The target is a DUF1971 domain-containing protein from bacteria.

Target sequence: MRSSYKSSFLRPFAQSMERPITGFDTDSEGDPIAILTCGHAQHVRHDPPFINRPWVTSKQGREGMIGKALNCVRCDQFELPDYFVPYKRTAVFTEETVPAGLRKDHSTKTGVWGKIIVEAGKLRYRVDTLNVDTELSAETVGVVVPEVLHNVEPQGPVRFFVEFYRAPDKEA

Starting binder, a 73-residue minibinder: QAVFTLAERAETGRYARRYFRIFKRLAPRMSARDADRFYRRFALRIGRRFYRRHGAPLTLRLLAAFQAEVENQ

Predicted starting complex, target first:
Amino acid sequence: MRSSYKSSFLRPFAQSMERPITGFDTDSEGDPIAILTCGHAQHVRHDPPFINRPWVTSKQGREGMIGKALNCVRCDQFELPDYFVPYKRTAVFTEETVPAGLRKDHSTKTGVWGKIIVEAGKLRYRVDTLNVDTELSAETVGVVVPEVLHNVEPQGPVRFFVEFYRAPDKEA
Amino acid sequence: QAVFTLAERAETGRYARRYFRIFKRLAPRMSARDADRFYRRFALRIGRRFYRRHGAPLTLRLLAAFQAEVENQ
Repeated sequence: MRSSYKSSFLRPFAQSMERPITGFDTDSEGDPIAILTCGHAQHVRHDPPFINRPWVTSKQGREGMIGKALNCVRCDQFELPDYFVPYKRTAVFTEETVPAGLRKDHSTKTGVWGKIIVEAGKLRYRVDTLNVDTELSAETVGVVVPEVLHNVEPQGPVRFFVEFYRAPDKEA
Repeated sequence: QAVFTLAERAETGRYARRYFRIFKRLAPRMSARDADRFYRRFALRIGRRFYRRHGAPLTLRLLAAFQAEVENQ
């Protein structure tokens, strides 16, 4: 039933939102979820006859799906996963020192989120594929979605830096 | 072509998840045919409610996010 609904006429063909499966878990109700490279979790239920996913019912079936992509329905909401950790940051940039590459469309690598932190002034932040065009300031942190093209533009004097986030390393 | 702030994108996502949880609790009590009809009526109802406060662009964003929740099961 849940997966048998007609496809959305409003859902974009966002190829940049396809995210490989990195692992599996269960939610608090015991329902199966897939963990994606972006850090988000999505359900992968087997509920025949409406949702036919027999592979999710065995460990071998789930393992065979590692690396296959799902379309993540969370990334376009700009929600940095809470368990991701900061691992590097840029120098503070000004309107005079911001690299030209940040003022043109660019993206982070797979699984790399960012926070754009403005210390002073104003910074225009554009994410055209997600229809975001907004102003960042000391009161408004930007969020960078992995692999999504974006750019910034100083709006006069500004000081800002970018802090990068990724999934914590797994211990053996 | 409408543009959004980050807060607007995040908030419509949170509303879609909240509405999906309500939808999920109600749908299992219905036949497959009745659930499809219920989906359409539910989507219209939340869309009208949201439109009153937020206007058309954000309502379309909400409905797209809600449909993605329903399809992602």

Every structure and every verdict on binding below is computed by a structure prediction model; no assay has measured any of it.

## Mutant 1: A2G, N72S

The starting design is the first incumbent. Its A2, in the loop before the first helix, only grazes the target's N131. Its N72, near the end of the third helix, hydrogen-bonds with the target's Q42 and also touches V73. Is predicted binding improved, reduced or preserved following A2G and N72S together?

Preserved: the mutant is predicted to bind about as well, and the incumbent stays. G2 still only grazes N131, while S72 keeps contact with Q42 but loses the hydrogen bond and V73. Serine is smaller than asparagine, which probably explains its shorter reach. Small shifts elsewhere, including new contacts from the binder's F23 and A27 to the target's F50, may offset the loss.

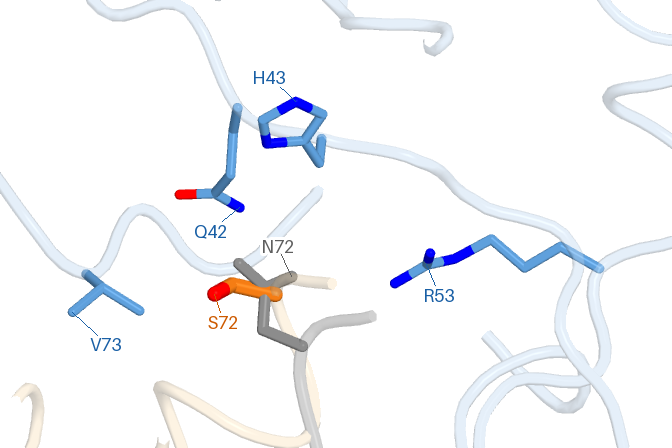
Close-up of N72S, with the old side chain in gray, the new one in orange and the target's Q42, H43, R53 and V73 in blue. In every panel, a dashed line is a polar contact in that particular model; a bond that most other predictions lack is treated as absent in the text.

## Mutant 2: L60E

L60 lies in the binder's third helix and has no steady target contact in the incumbent's model. Is L60E predicted to be a gain-of-affinity replacement?

No, it reduces predicted affinity, and by a large margin. The incumbent stays. The model no longer settles on a way to place the binder, so E60 has no contacts to read. Glutamate puts a negative charge where a greasy side chain was, and that is the likely trouble, though the contacts alone would not have foretold so large a drop.

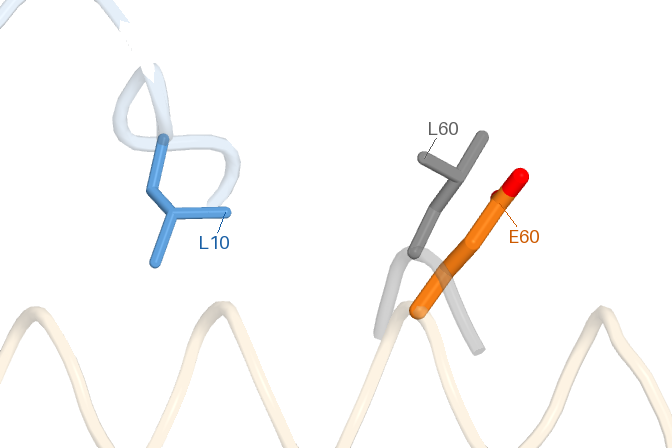
Close-up of L60E, with the target's L10.

## Mutant 3: F23L, L63W

F23, in the first helix, rests against the target's Y5. L63, in the third helix, makes only slight contact with the target's L10. Could you say whether F23L with L63W is predicted to be favourable for binding?

Unfavourable, and severely so; the incumbent stays. No dependable placement of the binder emerges. F23L gives up an aromatic ring facing Y5, and L63W adds much more bulk near L10. Either could be responsible, and the pair does not separate them.

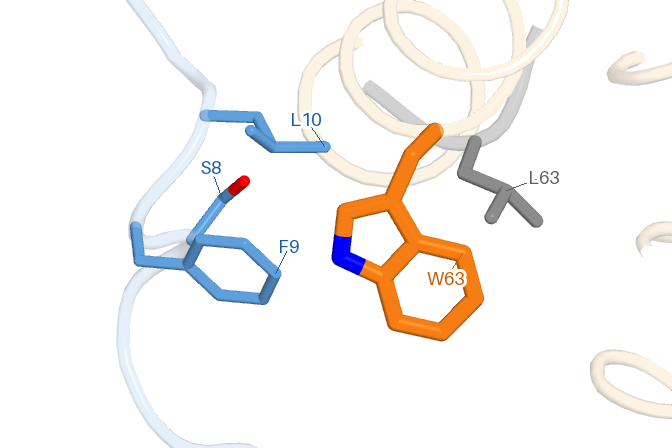
Close-up of L63W, the variant laid onto the earlier design's pose, with the target's S8, F9 and L10.

## Mutant 4: R9K, A10Q

Both positions are in the first helix. R9 forms a salt bridge with the target's D76, hydrogen-bonds to the backbone of D76 and L130, and lies against F78, L130 and V132. A10 just brushes Q77. Is this double replacement predicted to be deleterious?

No; it is predicted to be advantageous, a plain improvement. R9K and A10Q are both carried forward in a new incumbent. K9 keeps the salt bridge with D76, though it loses the hydrogen bond to that residue's backbone. Q10 now touches F78 and hydrogen-bonds to its backbone. The likely reason is that lysine preserves the needed positive charge while glutamine adds polar reach, but the two were not tested apart.

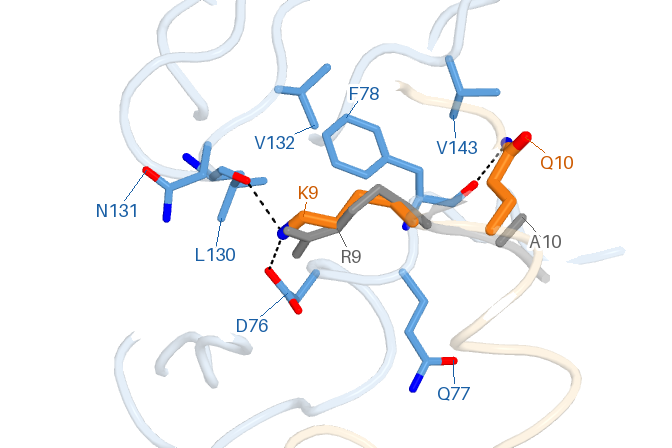
Close-up of R9K and A10Q, with the target's D76, Q77, F78, L130, N131, V132 and V143.

## Mutant 5: R17F, E69Y

R17, in the first helix, forms a salt bridge with the target's E79 and a hydrogen bond with Q77, while lying against R74, a residue of like charge. E69, in the third helix, forms a salt bridge with that same R74. Is predicted binding improved, reduced or preserved when both become aromatic?

Reduced, by a wide margin, so the incumbent stays. The model finds no placement it trusts. Neither phenylalanine nor tyrosine carries the charge needed for the old salt bridges, a likely reason for the fall. This mutant cannot say which loss matters more.

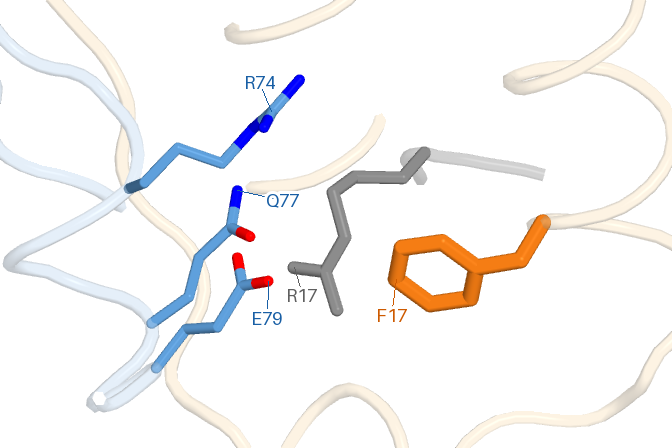
Close-up of R17F, the variant laid onto the earlier design's pose, with the target's R74, Q77 and E79.

## Mutant 6: R17I

Now R17 changes alone, with E69 intact. The old arginine has the same partners as before: E79, Q77 and R74 of the target. Is R17I predicted to be a gain-of-affinity replacement?

No, predicted affinity is far lower, and the incumbent stays. Again the binder has no reliable placement. Isoleucine can neither pair with E79 nor hydrogen-bond to Q77 through its side chain. Since this replacement stands alone, the loss belongs to position 17 itself.

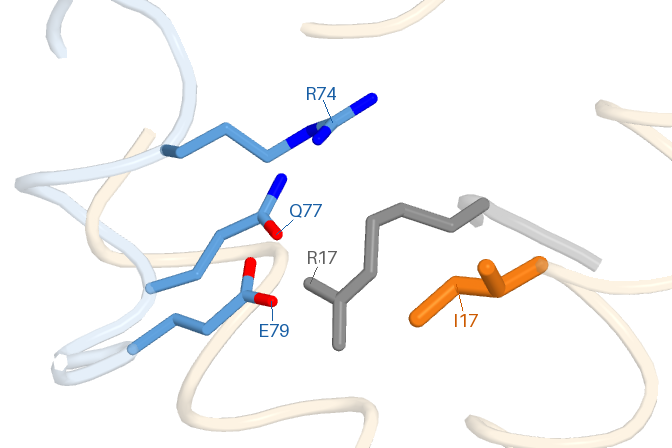
Close-up of R17I, the variant laid onto the earlier design's pose, with the target's R74, Q77 and E79.

## Mutant 7: K24Y, E69K

K24, in the first helix, sits near the target's R45, a like charge. E69 forms its salt bridge with the target's R74. Could you say whether K24Y with E69K is predicted to help binding?

It is predicted to be strongly unfavourable; the incumbent stays. Y24 does rest against R45, but K69 loses the salt bridge and only skims V73. Contacts of the binder's A2 and L6 with F13 and T134 go too. Reversing the charge at 69, opposite a positive R74, is a plausible cause, but K24Y could share the blame.

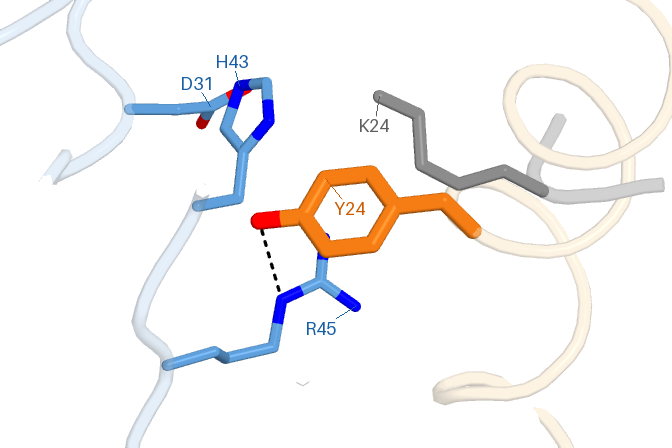
Close-up of K24Y, with the target's D31, H43 and R45.

## Mutant 8: F4A, L60I

F4, in the opening loop, touches the target's F13 and exchanges backbone hydrogen bonds with N131 and D133. L60 in the incumbent now touches F13 as well. Is trimming one and reshaping the other predicted to be deleterious?

Yes, plainly deleterious, though less drastically than several earlier mutants. The incumbent stays. A4 keeps the backbone bonds but loses F13, and I60 barely reaches it. The binder's A2 and R61 lose their links to F13 too. Alanine is much smaller than phenylalanine, so lost greasy contact around F13 is the likely reason, with the shares of the two replacements unknown.

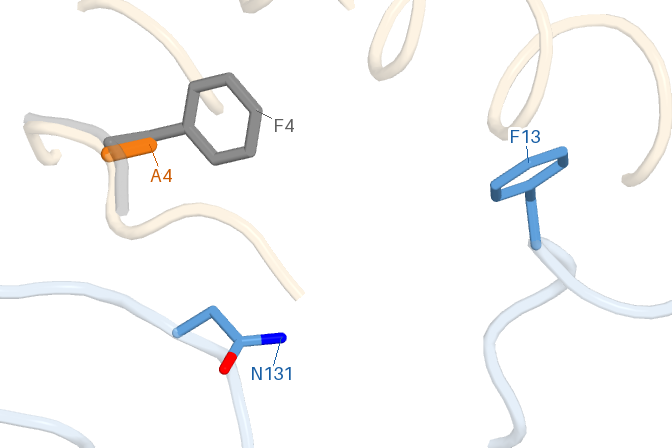
Close-up of F4A, with the target's F13 and N131.

## Mutant 9: Q10S

Q10, gained earlier in the first helix, touches the target's F78 and hydrogen-bonds to its backbone. Is predicted binding improved, reduced or preserved following Q10S?

Reduced, by a large margin; the incumbent stays. The model gives no trustworthy placement. Serine is polar but shorter, so it probably cannot reach what glutamine reached. That is only part of an answer: the starting design had a small alanine here and was still placed, so the contacts do not explain the full size of the drop.

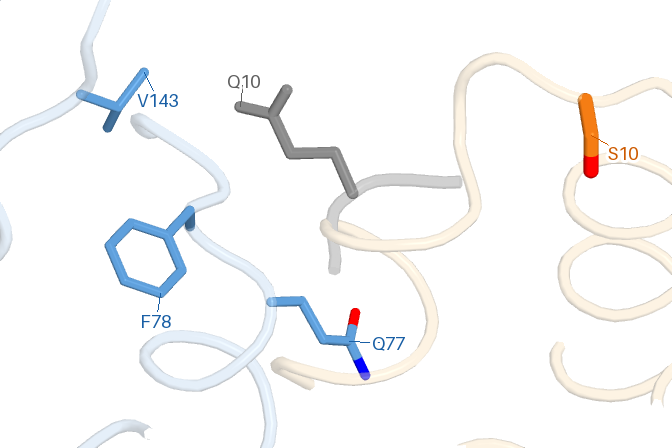
Close-up of Q10S, the variant laid onto the earlier design's pose, with the target's Q77, F78 and V143.

## Mutant 10: A2Q, A64M

A2 touches the target's F13. A64, in the third helix, touches L10, F13 and A14. Is this pair predicted to raise affinity?

No, predicted affinity is about unchanged, and the incumbent stays. Q2 gives up F13 and merely grazes N131. The longer M64 keeps all its old partners and adds Q15. Meanwhile the binder's R61 loses hydrogen bonds to the backbone of F13 and D76, and D36 loses one to S4. The larger side chain's extra contact is probably cancelled by these losses.

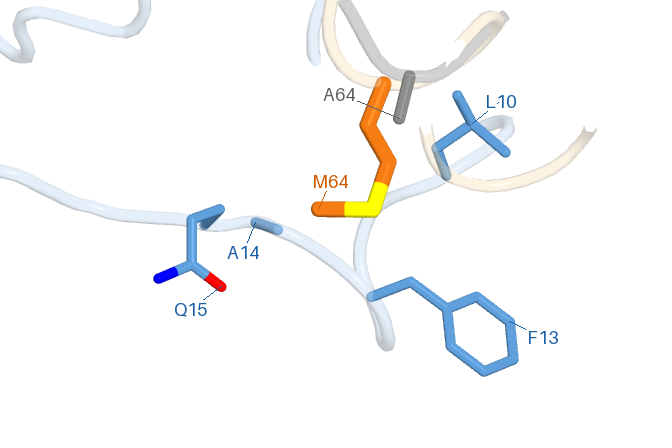
Close-up of A64M, with the target's L10, F13, A14 and Q15.

## Mutant 11: P28R

P28 sits in the loop between the first two helices, with no steady target contact. Could you say whether P28R is predicted to be favourable?

Favourable: predicted binding is plainly better, and P28R joins the incumbent. R28 forms a salt bridge with the target's D31 and hydrogen-bonds to the backbone of E29. A positive charge meeting an acidic patch is the likely reason, and here a single replacement earns the credit.

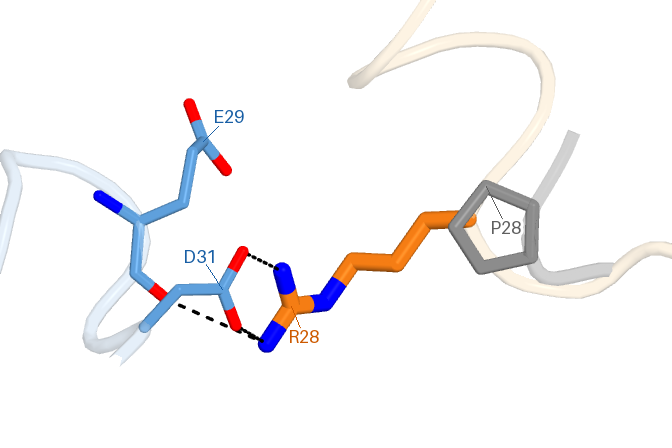
Close-up of P28R, with the target's E29 and D31.

## Mutant 12: F20H, L60P

F20, in the first helix, rests on the target's H43. L60 touches F9, L10 and F13. Is replacing both predicted to be deleterious?

Yes, severely; the incumbent stays. No confident arrangement of the complex survives. Histidine is more polar than phenylalanine, and proline is smaller than leucine, so greasy contact is probably lost at one site or both. The pair cannot tell us which.

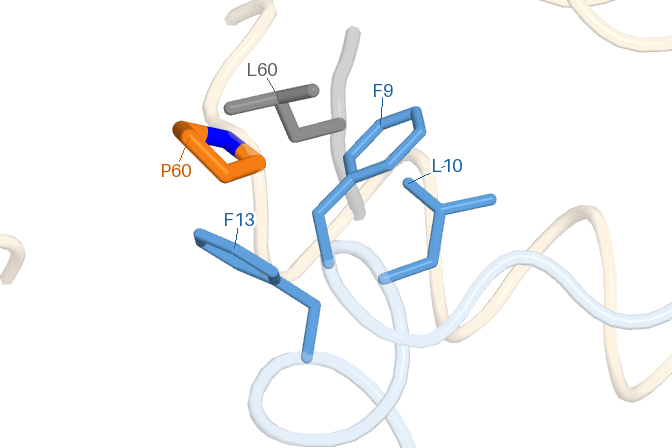
Close-up of L60P, the variant laid onto the earlier design's pose, with the target's F9, L10 and F13.

## Mutant 13: A2P, K24R

A2 touches the target's F13. K24 forms a salt bridge with D27, lies against E29 and stays near the like-charged R45. Is predicted binding improved, reduced or preserved following A2P and K24R?

Improved, plainly, and both replacements are carried forward. P2 touches P12 as well as F13. R24 forms salt bridges with D31 and D47, despite R45 close by. The binder's Q73 loses its hydrogen bonds with R45 and R53, so the gain has a cost. Arginine's positive charge, now paired with two acids, is a likely contributor, but P2 may matter as much.

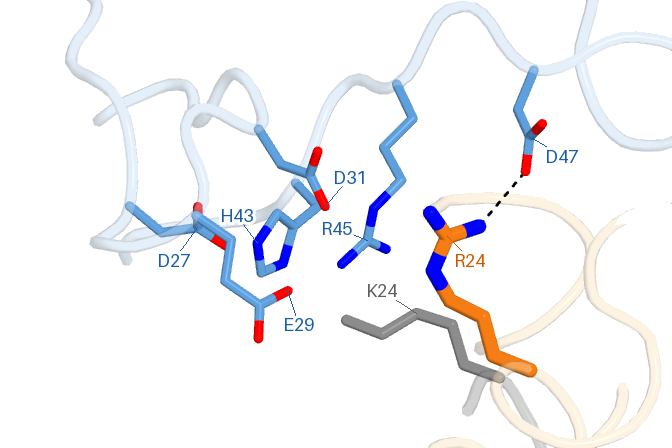
Close-up of K24R, with the target's D27, E29, D31, H43, R45 and D47.

## Mutant 14: E71L

E71, late in the third helix, lies against the target's Y5 and K6. Is E71L predicted to be a gain-of-affinity replacement?

No, it plainly reduces predicted affinity, and the incumbent stays. L71 still meets K6 but not Y5. The binder's K9, L63 and A64 each lose a contact as well. Leucine lacks the negative charge that suits a neighbour like K6, which is probably part of the reason.

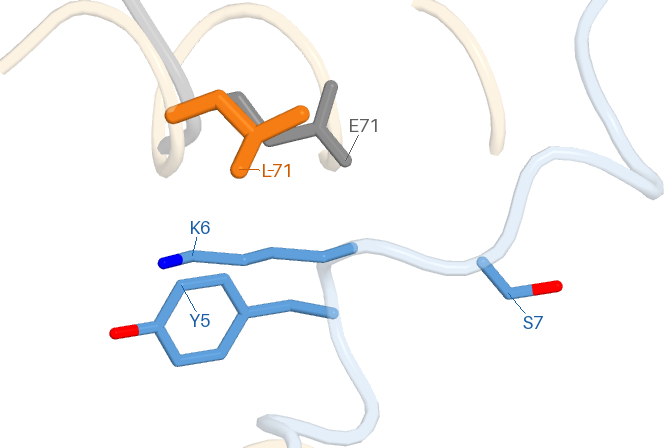
Close-up of E71L, with the target's Y5, K6 and S7.

## Mutant 15: L6Y, E71Y

L6, at the start of the first helix, touches the target's F78, T134 and G142, and its backbone hydrogen-bonds to T134. E71 again lies against Y5 and K6. Could you say whether two tyrosines here are predicted to suit the target?

They are predicted to be strongly unfavourable; the incumbent stays. Yet Y6 looks busy, touching F78, V132, T134 and T140 and hydrogen-bonding to the backbone of V141 and V143. Y71 moves to I51. The binder's V3, F4 and K9 lose contacts, perhaps because tyrosine is bulkier than leucine. More contacts at one residue need not mean a better design.

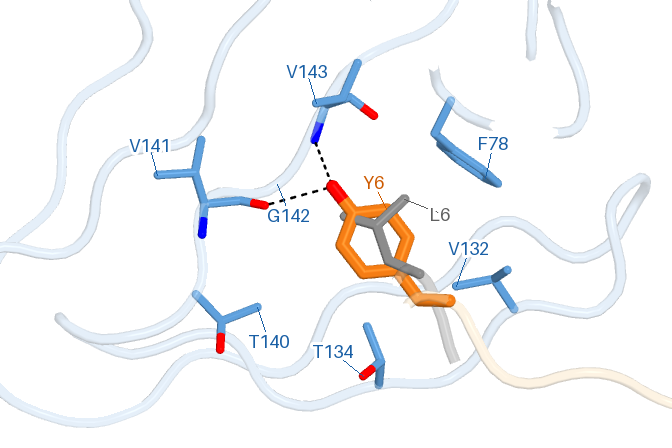
Close-up of L6Y, with the target's F78, V132, T134, T140, V141, G142 and V143.

## Mutant 16: R40M

R40, in the second helix, only skims the target's S3. Is R40M predicted to be deleterious?

No, it is predicted to be neutral, and the incumbent stays. M40 has no steady target contact. Little was touched here, so little is lost.

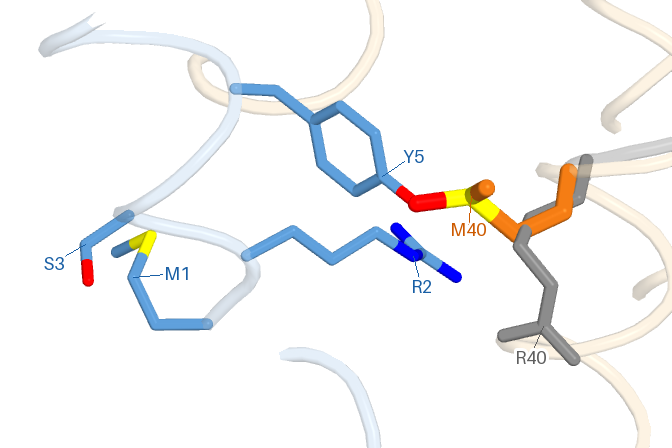
Close-up of R40M, with the target's M1, R2, S3 and Y5.

## The best design

The best design is the incumbent formed by A2P with K24R, which also carries R9K, A10Q and P28R. It is predicted to be far better than the start, with a confident interface.

Final binder sequence: QPVFTLAEKQETGRYARRYFRIFRRLARRMSARDADRFYRRFALRIGRRFYRRHGAPLTLRLLAAFQAEVENQ

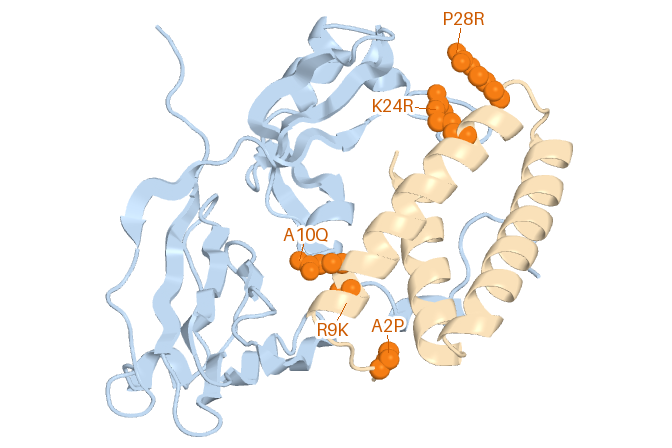
The whole final complex, with the target in pale blue, the binder in pale orange and the side chains that differ from the start as orange spheres.

## What this target asks of a binder

The predictions favor a first helix that matches charge with charge. Position 17 wants arginine, facing the target's E79 and Q77; greasy replacements fail there, even alone. Position 9 works with arginine or lysine opposite D76. Position 10 favors glutamine over serine. Positions 24 and 28 favor arginine near the acidic D31, although only P28R was tested alone.

Around the target's L10 and F13, the predictions favor greasy side chains. L60 should not become glutamate; isoleucine and proline also appear in poorer mutants, but only alongside other changes. F4 probably helps, and proline at position 2 may.

In the third helix, E71 is worth keeping, and E69, opposite R74, probably is too, though it was never changed alone. Avoid losing acids there, and be wary of adding bulk at positions 6 and 63. Position 40 appears free to vary.